Side-chain replacements in a nanobody designed against a DUF2294 protein

The target was a DUF2294 domain-containing protein from the Terrabacteria group, possibly a single domain of it.

Target sequence: MSKISIATEQLEKILSPKIKSIYKKQLEHQLSNISYRLFERTLVVILEGTVTPPEQLLKQSNCQQLAEQVRRAIDRIIQPQIKTTIEEAMNVKVIDFLSDTTIDTNRTAAIAIFEFHPKTDSDEK

Starting nanobody, numbered sequentially along the chain: QVQLQESGGGLVQAGGSLRLSCAASGSGTSKLILGWYRQAPGKEREFVAGINKNGLTLYADSVKGRFTISRDNDTVYLQMNSLKPEDTAVYYCAASKDLIDRANGEPDYWGQGTQVTVSS

The predicted pose of the binder on its target:
Amino acid sequence: MSKISIATEQLEKILSPKIKSIYKKQLEHQLSNISYRLFERTLVVILEGTVTPPEQLLKQSNCQQLAEQVRRAIDRIIQPQIKTTIEEAMNVKVIDFLSDTTIDTNRTAAIAIFEFHPKTDSDEK
Amino acid sequence: QVQLQESGGGLVQAGGSLRLSCAASGSGTSKLILGWYRQAPGKEREFVAGINKNGLTLYADSVKGRFTISRDNDTVYLQMNSLKPEDTAVYYCAASKDLIDRANGEPDYWGQGTQVTVSS
Repeated sequence: MSKISIATEQLEKILSPKIKSIYKKQLEHQLSNISYRLFERTLVVILEGTVTPPEQLLKQSNCQQLAEQVRRAIDRIIQPQIKTTIEEAMNVKVIDFLSDTTIDTNRTAAIAIFEFHPKTDSDEK
Repeated sequence: QVQLQESGGGLVQAGGSLRLSCAASGSGTSKLILGWYRQAPGKEREFVAGINKNGLTLYADSVKGRFTISRDNDTVYLQMNSLKPEDTAVYYCAASKDLIDRANGEPDYWGQGTQVTVSS
């Protein structure tokens, strides 16, 4: 199996403007950083600064449960758009997309697992 | 249906350069990954380089740093610098739907091939 070797700089150039645009358009919110690690058929994306100021205010004001409800709703709306962005920008099919947000550290982690298309018998190594 | 037409092959001295071109035509070509494979005499066809519509590139380790793939709409180019005799092969343009499996899978479409010969 050939190693999939895509430089982090390429992923940043191709994906980050598109993902930042999702947050800008949907939430008028600016992310602080997006990091990528691709290994085999797995793309890990770390989004820094995804928690919005109203959510931080709710958390700081002893409204933890409401902050968590808002975060779950935001993630349910945004994460499918991130999945689609990855699929279209990279020409891949994502068979599993797993994500969660840690409000305390203002960080969202996402894992996209790509579909594998094995070689045909005529391409055997 | 997608058709691929290569050009730019030829004879060149070691250390020299060549630029291959491939024009893709047909339905849906803008969504395909375009790229190059090569086959030397007596060897299996091997992946060389690929590029998608967004400029995301892949290279075989043997050519990284020497070859540069680029794309203008449905035309793909392979700039081959610092050529070595072992780069001698028939170079095939290829198109695929999936970037991740490109180096391991069979492309969906092939061109006819263009000969590149690097003399010592």

All structures and binding effects described here were predicted by computer, and none was measured in a laboratory.

Mutant 1. The modeled complex suggested that T57F+E106R tightened binding relative to the starting design. In the binder's CDR2, Thr57 had hydrogen-bonded to target Gln10 through backbone and side chain. Phe57 kept the backbone bond and laid its ring against Gln10. In CDR3, Glu106 had sat beside the similarly negative target Asp123, whereas Arg106 rested against target Lys119. Added packing and relief of charge repulsion could each have helped. The pair was carried forward as the running best.

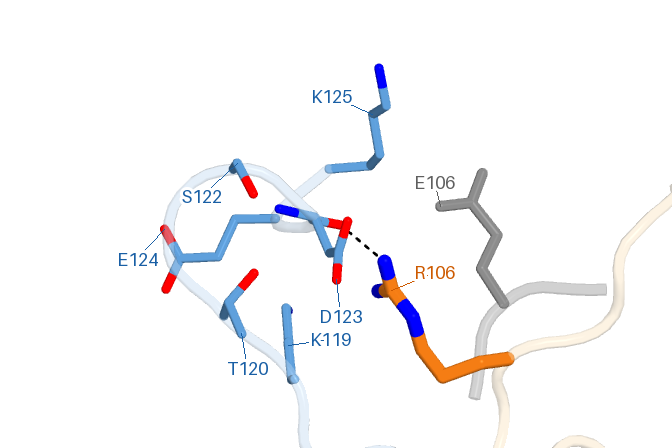
E106R near target Lys119, Asp123 and Glu124, with the old side chain in gray, the new one in orange and target residues in blue. Throughout, dashed lines are the polar contacts of just the one model drawn; a bond that most other predictions lack is treated as absent in the text.

Mutant 2. After K97W+N104L, both in CDR3, the binder was predicted to bind more loosely than the running best. The large Trp97 only brushed target Asn91, as Lys97 had. Asn104 had been leaning on target Phe116, but Leu104 found no lasting partner, although binder Asp101 now met that ring. Neither hydrophobic side chain found new surface to cover, and both were dropped.

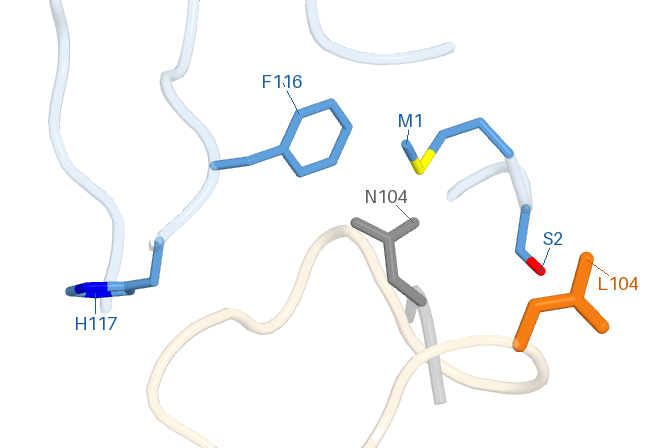
N104L with target Met1, Ser2, Phe116 and His117.

Mutant 3. Against the target, the D98S+N104T variant was predicted to perform on par with the running best. In CDR3, Asp98 had only grazed target Asn91, Val92 and Lys93, and Ser98 was similarly peripheral. Thr104 gave up the contact with target Phe116, and binder Leu99 came away from target Val92. These contacts, and the charge at position 98, therefore seemed dispensable here. The running best stayed as it was.

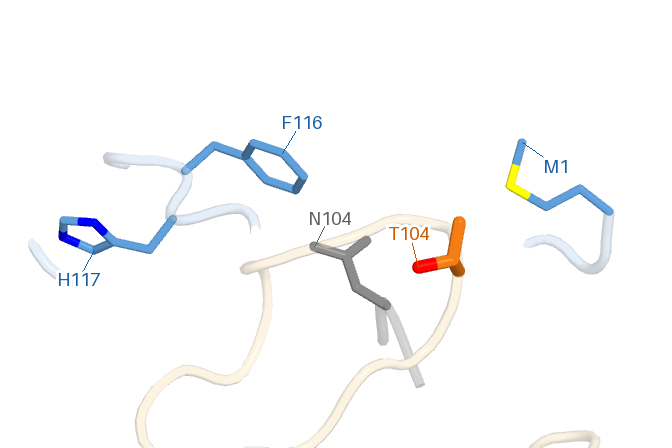
N104T with target Met1, Phe116 and His117.

Mutant 4. The modeled complex suggested that F57Y+D98G loosened binding versus the running best. Tyr57 reproduced the backbone hydrogen bond and ring contact that Phe57 had made with target Gln10. Gly98, like Asp98, hardly met the target, yet the binder shifted position and its Ile100 lost hold of target Ile4 and Phe114. A more flexible CDR3 was a plausible cause, though this pair alone could not establish it. Neither replacement was kept.

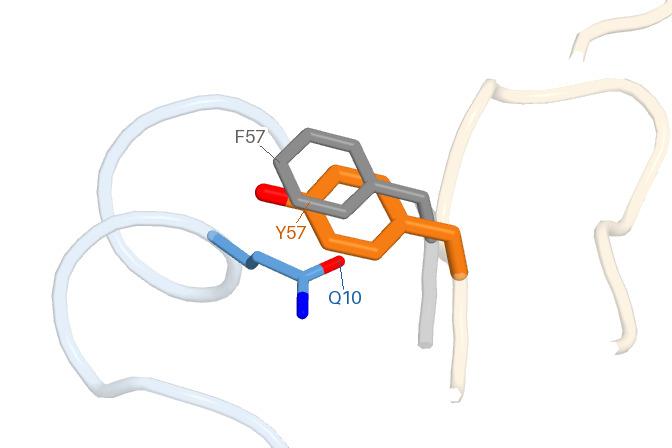
F57Y beside target Gln10.

Mutant 5. After K97A+A103L, the binder was expected to bind about as well as the running best. Ala97 made a backbone hydrogen bond to target Asn91, which Lys97 had only skimmed. Further along CDR3, Leu103 settled against target Ile4, improving on the faint contact of Ala103, and binder Asn104 bonded to the backbone of target His117. These additions brought no net predicted gain, for reasons the contacts did not show, and the pair was set aside.

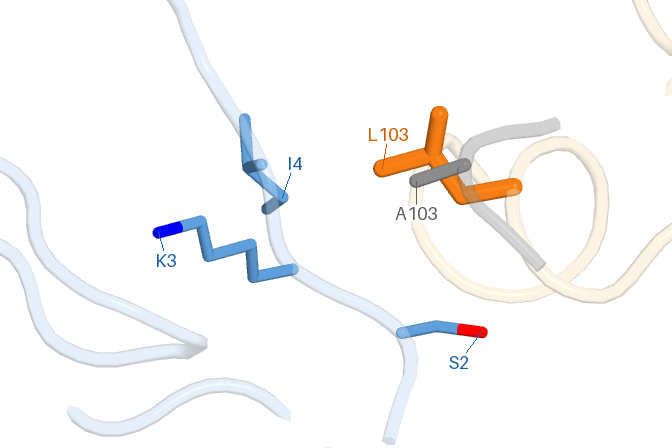
A103L with target Ser2, Lys3 and Ile4.

Mutant 6. Against the target, the D98G variant was predicted to perform worse than the running best. Gly98 stayed in light contact with target Asn91 and Val92, but the binder again shifted. Glycine alone was thus enough to do harm and could have accounted for the loss in mutant 4. Since serine had been tolerated in mutant 3, extra backbone freedom was a likelier cause than the missing charge. Asp98 was retained.

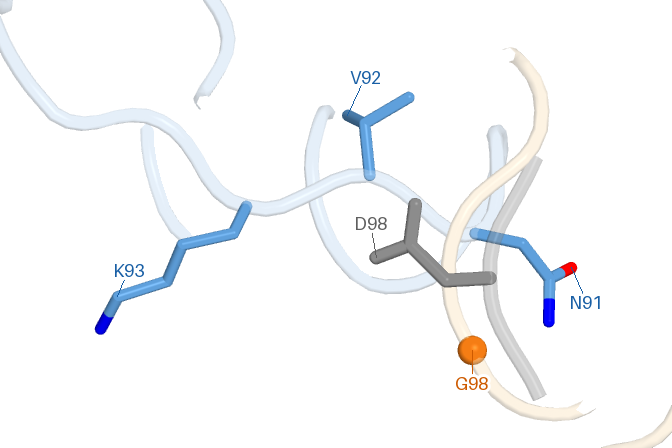
D98G with target Asn91, Val92 and Lys93.

Mutant 7. The modeling suggested that F57G greatly loosened binding versus the running best, and it yielded no reliable bound arrangement. Phe57 had held target Gln10 with its ring and its backbone. Glycine could in principle still make the backbone bond, so the loss probably reflected the absent side chain, a floppier CDR2, or both. Phe57 stayed.

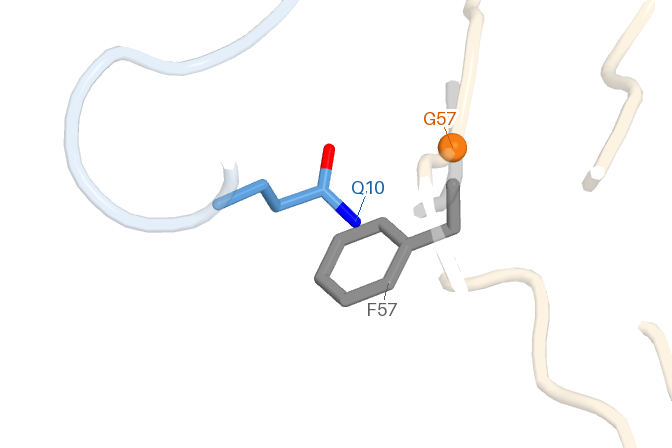
F57G beside target Gln10.

Mutant 8. After L56G, the binder was predicted to bind far more loosely than the running best and could not be placed on the target with confidence. Leu56, in CDR2, had nestled among target Ile6, Gln10 and Met90. Its branched hydrocarbon side chain suited this largely nonpolar patch, and removing it presumably took away a central anchor. The replacement was rejected.

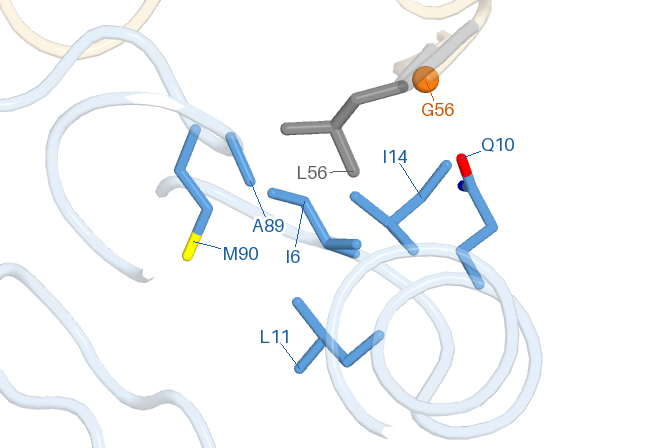
L56G, laid onto the earlier design's pose, with target Ile6, Gln10, Leu11, Ile14, Ala89 and Met90.

Mutant 9. Against the target, the N52D variant performed far worse in the predictions than the running best, with no dependable binding geometry. Asn52, in CDR2, had hydrogen-bonded to target Asn91 and to the backbone of target Ala89. Aspartate has nearly the same shape as asparagine, but it lacks the amide that donates hydrogen bonds. It would probably also have faced a backbone carbonyl oxygen with a negative charge. Asn52 was kept.

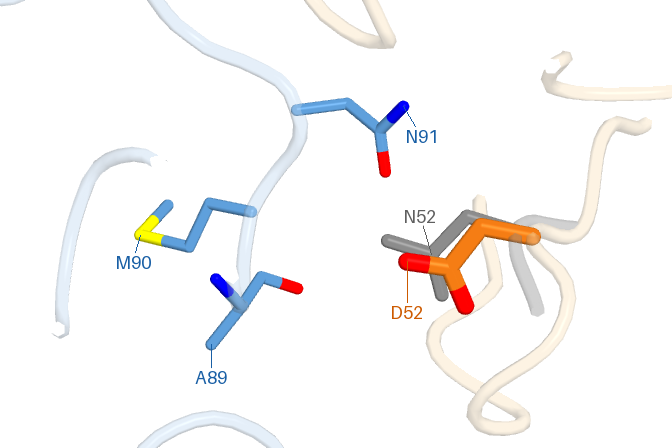
N52D, laid onto the earlier design's pose, with target Ala89, Met90 and Asn91.

Mutant 10. The modeling suggested that D98P sharply weakened binding versus the running best, and no convincing complex emerged. The slight contacts of Asp98 with target Asn91, Val92 and Lys93 could hardly explain this. Proline restricts the backbone and removes its amide hydrogen, so it may have misplaced the neighboring binder residues Leu99 and Ile100. Taken with the glycine and serine mutants, this pointed to a role in shaping the loop. Proline was discarded.

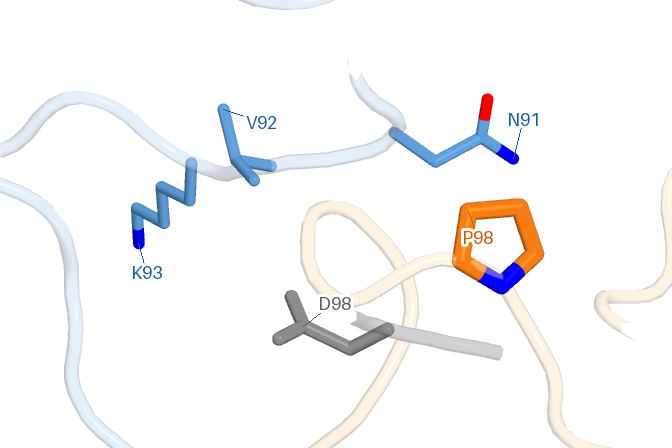
D98P with target Asn91, Val92 and Lys93.

Mutant 11. After F57R, the binder was expected to bind more loosely than the running best. Arg57 preserved the backbone hydrogen bond to target Gln10 but did not lie against that residue as the ring had. Binder Lys64, in the framework, gained a hydrogen bond to target Ser5, while binder Ile100 lost target Ile4. As with glycine, the result suggested that position 57 needed a side chain that engaged Gln10. Phe57 remained.

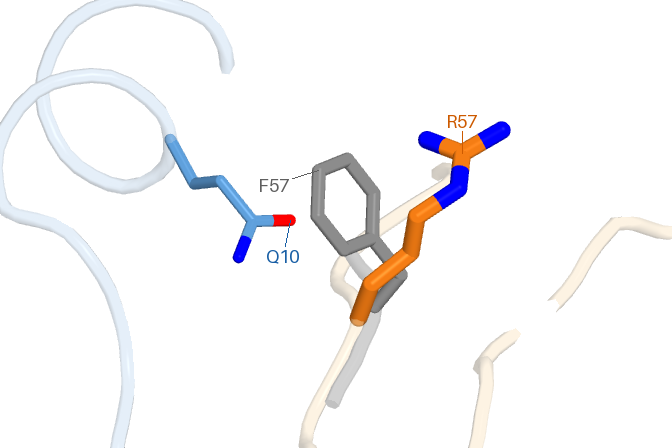
F57R beside target Gln10.

Mutant 12. Against the target, the L58N+I100F variant was predicted to perform better than the running best. In CDR2, Asn58 gave up the contact Leu58 had made with target Ile6 and only brushed target Ser5. In CDR3, Phe100 kept the hold Ile100 had on target Ile4, Phe114 and Phe116 and also reached target Arg41 and Val92. Binder Asn104 gained contact with target Lys119 and a hydrogen bond to the backbone of target His117. The larger ring plausibly filled a mostly hydrophobic site more fully, but neither replacement was tested alone. Both entered the running best.

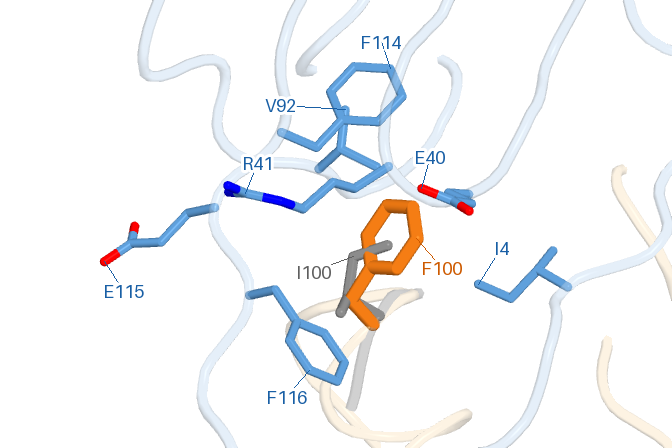
I100F with target Ile4, Arg41, Val92, Phe114 and Phe116.

Mutant 13. The modeled complex suggested that D101N left binding essentially unchanged versus the running best. Asp101 and Asn101 alike made only glancing contact with target His117, and binder Asn104 slipped off target Lys119 at no evident cost. Exchanging acid and amide seemed to matter little at this fringe of CDR3, unlike at the hydrogen-bonded position 52. The replacement was not adopted.

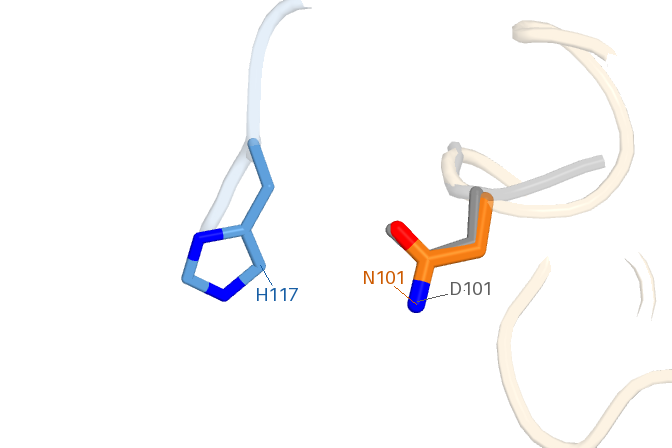
D101N beside target His117.

Mutant 14. After R102L, the binder was predicted to bind more tightly than the running best. Neither Arg102 nor Leu102 made a persistent contact with the target, so direct contacts did not explain the gain. Elsewhere, binder Asn58 formed a hydrogen bond to the backbone of target Ser5 and binder Lys64 also bonded to Ser5, while binder Asn104 let go of target His117 and Lys119. The replacement may have acted indirectly, through the shape or charge of CDR3. Leu102 joined the running best.

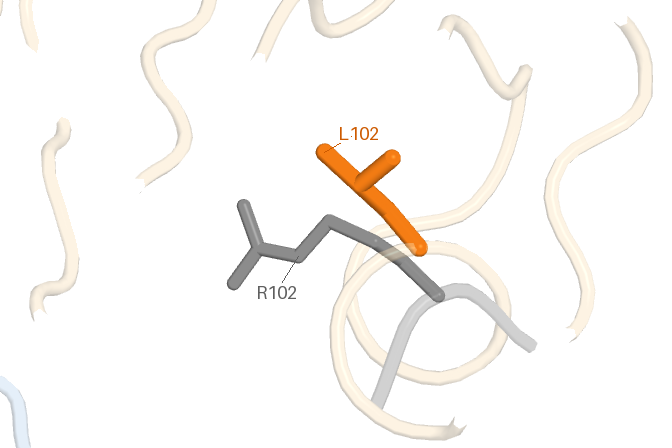
R102L, with no target residue near enough to be drawn.

Mutant 15. Against the target, the N52V variant was predicted to perform worse than the running best. Val52 merely grazed target Ala89 and Asn91, where Asn52 had made hydrogen bonds, and a new contact between binder Asn54 and target Ile14 did not compensate. Valine and aspartate both lack a side-chain donor, which supported the view that the amide mattered. Valine's lack of charge may explain its milder penalty. Asn52 again stayed.

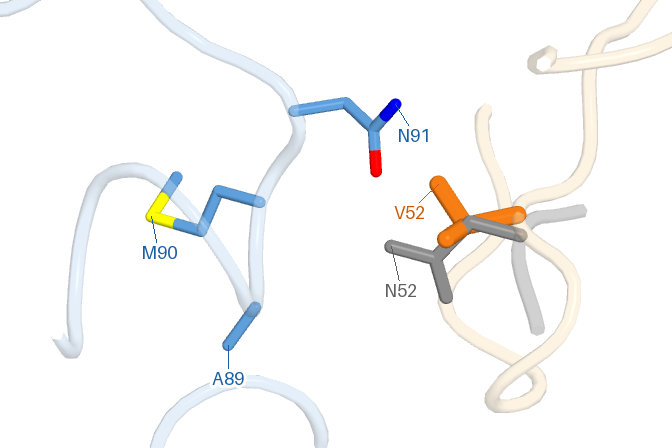
N52V with target Ala89, Met90 and Asn91.

Mutant 16. The modeled complex suggested that G55A made no appreciable difference to binding versus the running best. Gly55, in CDR2, had lain at the edge of target Gln10 and Ile14, and Ala55 came no more firmly into contact. There appeared to be room for a methyl group but little for it to gain, and Gly55 was left in place.

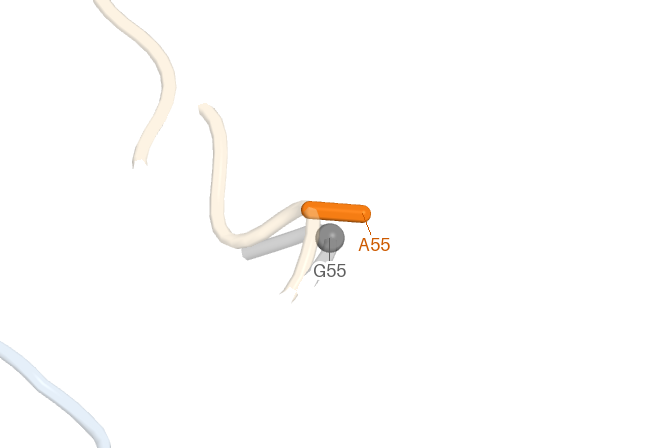
G55A, with no target residue close enough to appear.

Mutant 17. After K97L+N104E, the binder was expected to bind much as the running best did. Leu97 kept the hydrogen bond to target Asn91 that Lys97 was by then making, as befitted a backbone interaction. Glu104 traded the contact of Asn104 with target Phe116 for a salt bridge to target Arg41. However, binder Arg106 now also lay near Arg41, and that repulsion, with the lost packing, may have offset the attraction. The pair was not carried forward.

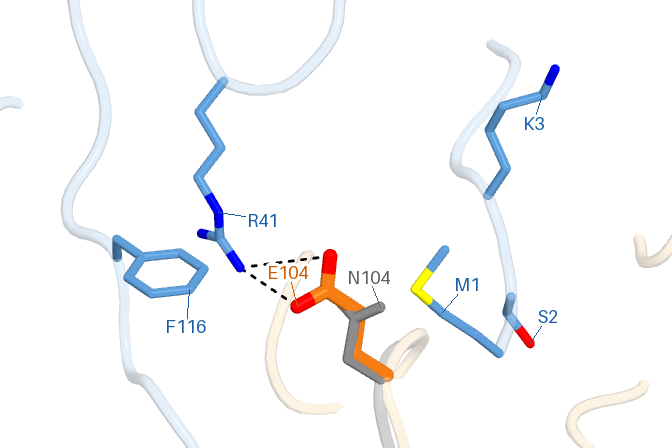
N104E with target Met1, Lys3, Arg41 and Phe116.

Mutant 18. Against the target, the K97Q+F100D variant was predicted to perform far worse than the running best. Gln97 maintained the backbone hydrogen bond to target Asn91. Asp100 formed a salt bridge with target Arg41 and touched Phe116, but lacked the ring's packing against target Ile4, Arg41, Val92 and Phe114. Other binder contacts also vanished: Lys64 with target Ser5, Ala103 with Ile4, and Asn104 with Phe116. Although it was not isolated, Asp100 was the likelier cause, since a salt bridge seldom repays stripping water from a charge in hydrophobic surroundings. Both replacements were rejected.

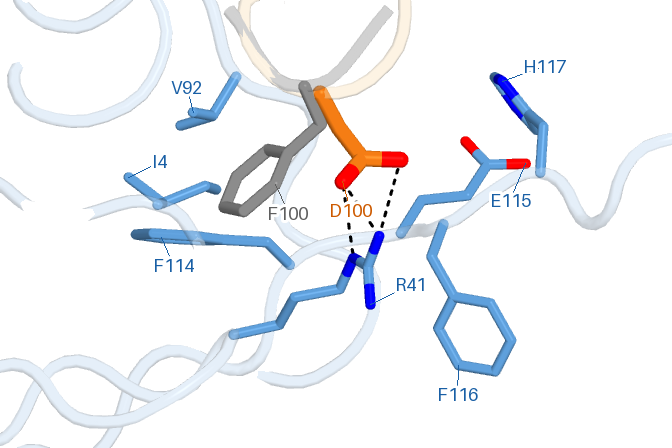
F100D with target Ile4, Arg41, Val92, Phe114 and Phe116.

The best design overall was mutant 14, carrying T57F+L58N+I100F+R102L+E106R. It was predicted to bind far better than the starting nanobody, through a confidently modeled interface.

Final sequence: QVQLQESGGGLVQAGGSLRLSCAASGSGTSKLILGWYRQAPGKEREFVAGINKNGLFNYADSVKGRFTISRDNDTVYLQMNSLKPEDTAVYYCAASKDLFDLANGRPDYWGQGTQVTVSS

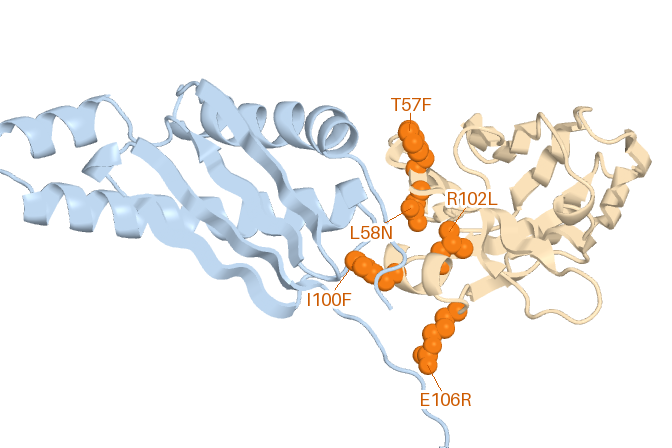
The whole final complex, with the target in pale blue, the binder in pale orange and the side chains that differ from the start as orange spheres.

For this target, the predictions favored hydrophobic anchors on either side of a hydrogen-bonded center. In the binder's CDR2, they favored leucine at 56 against target Ile6, Gln10, Ile14 and Met90, and phenylalanine at 57 against Gln10. In CDR3, the best design placed Leu99 against target Ile4 and Val92, and Phe100 among Ile4, Arg41, Val92 and Phe114. At the center, the predictions favored a neutral amide at binder position 52 for target Ala89 and Asn91. Binder Asn54 also bonded to the Ala89 backbone, and the backbones of binder Lys31, Lys97 and Leu99 bonded to Asn91.

Around the edges, the predictions favored leucine over arginine at binder position 102. Asn58 and Arg106 suited the target's Ser5 and His117–Lys119 regions, though each arrived with another replacement. Modest changes at binder positions 55 and 101 made little difference, as did several paired changes involving 97, 103 and 104. The predictions argued against glycine at 56, 57 or 98, proline at 98, arginine at 57, and aspartate or valine at 52. They also gave no support to trading the hydrophobic side chain at 100 for a salt bridge to target Arg41.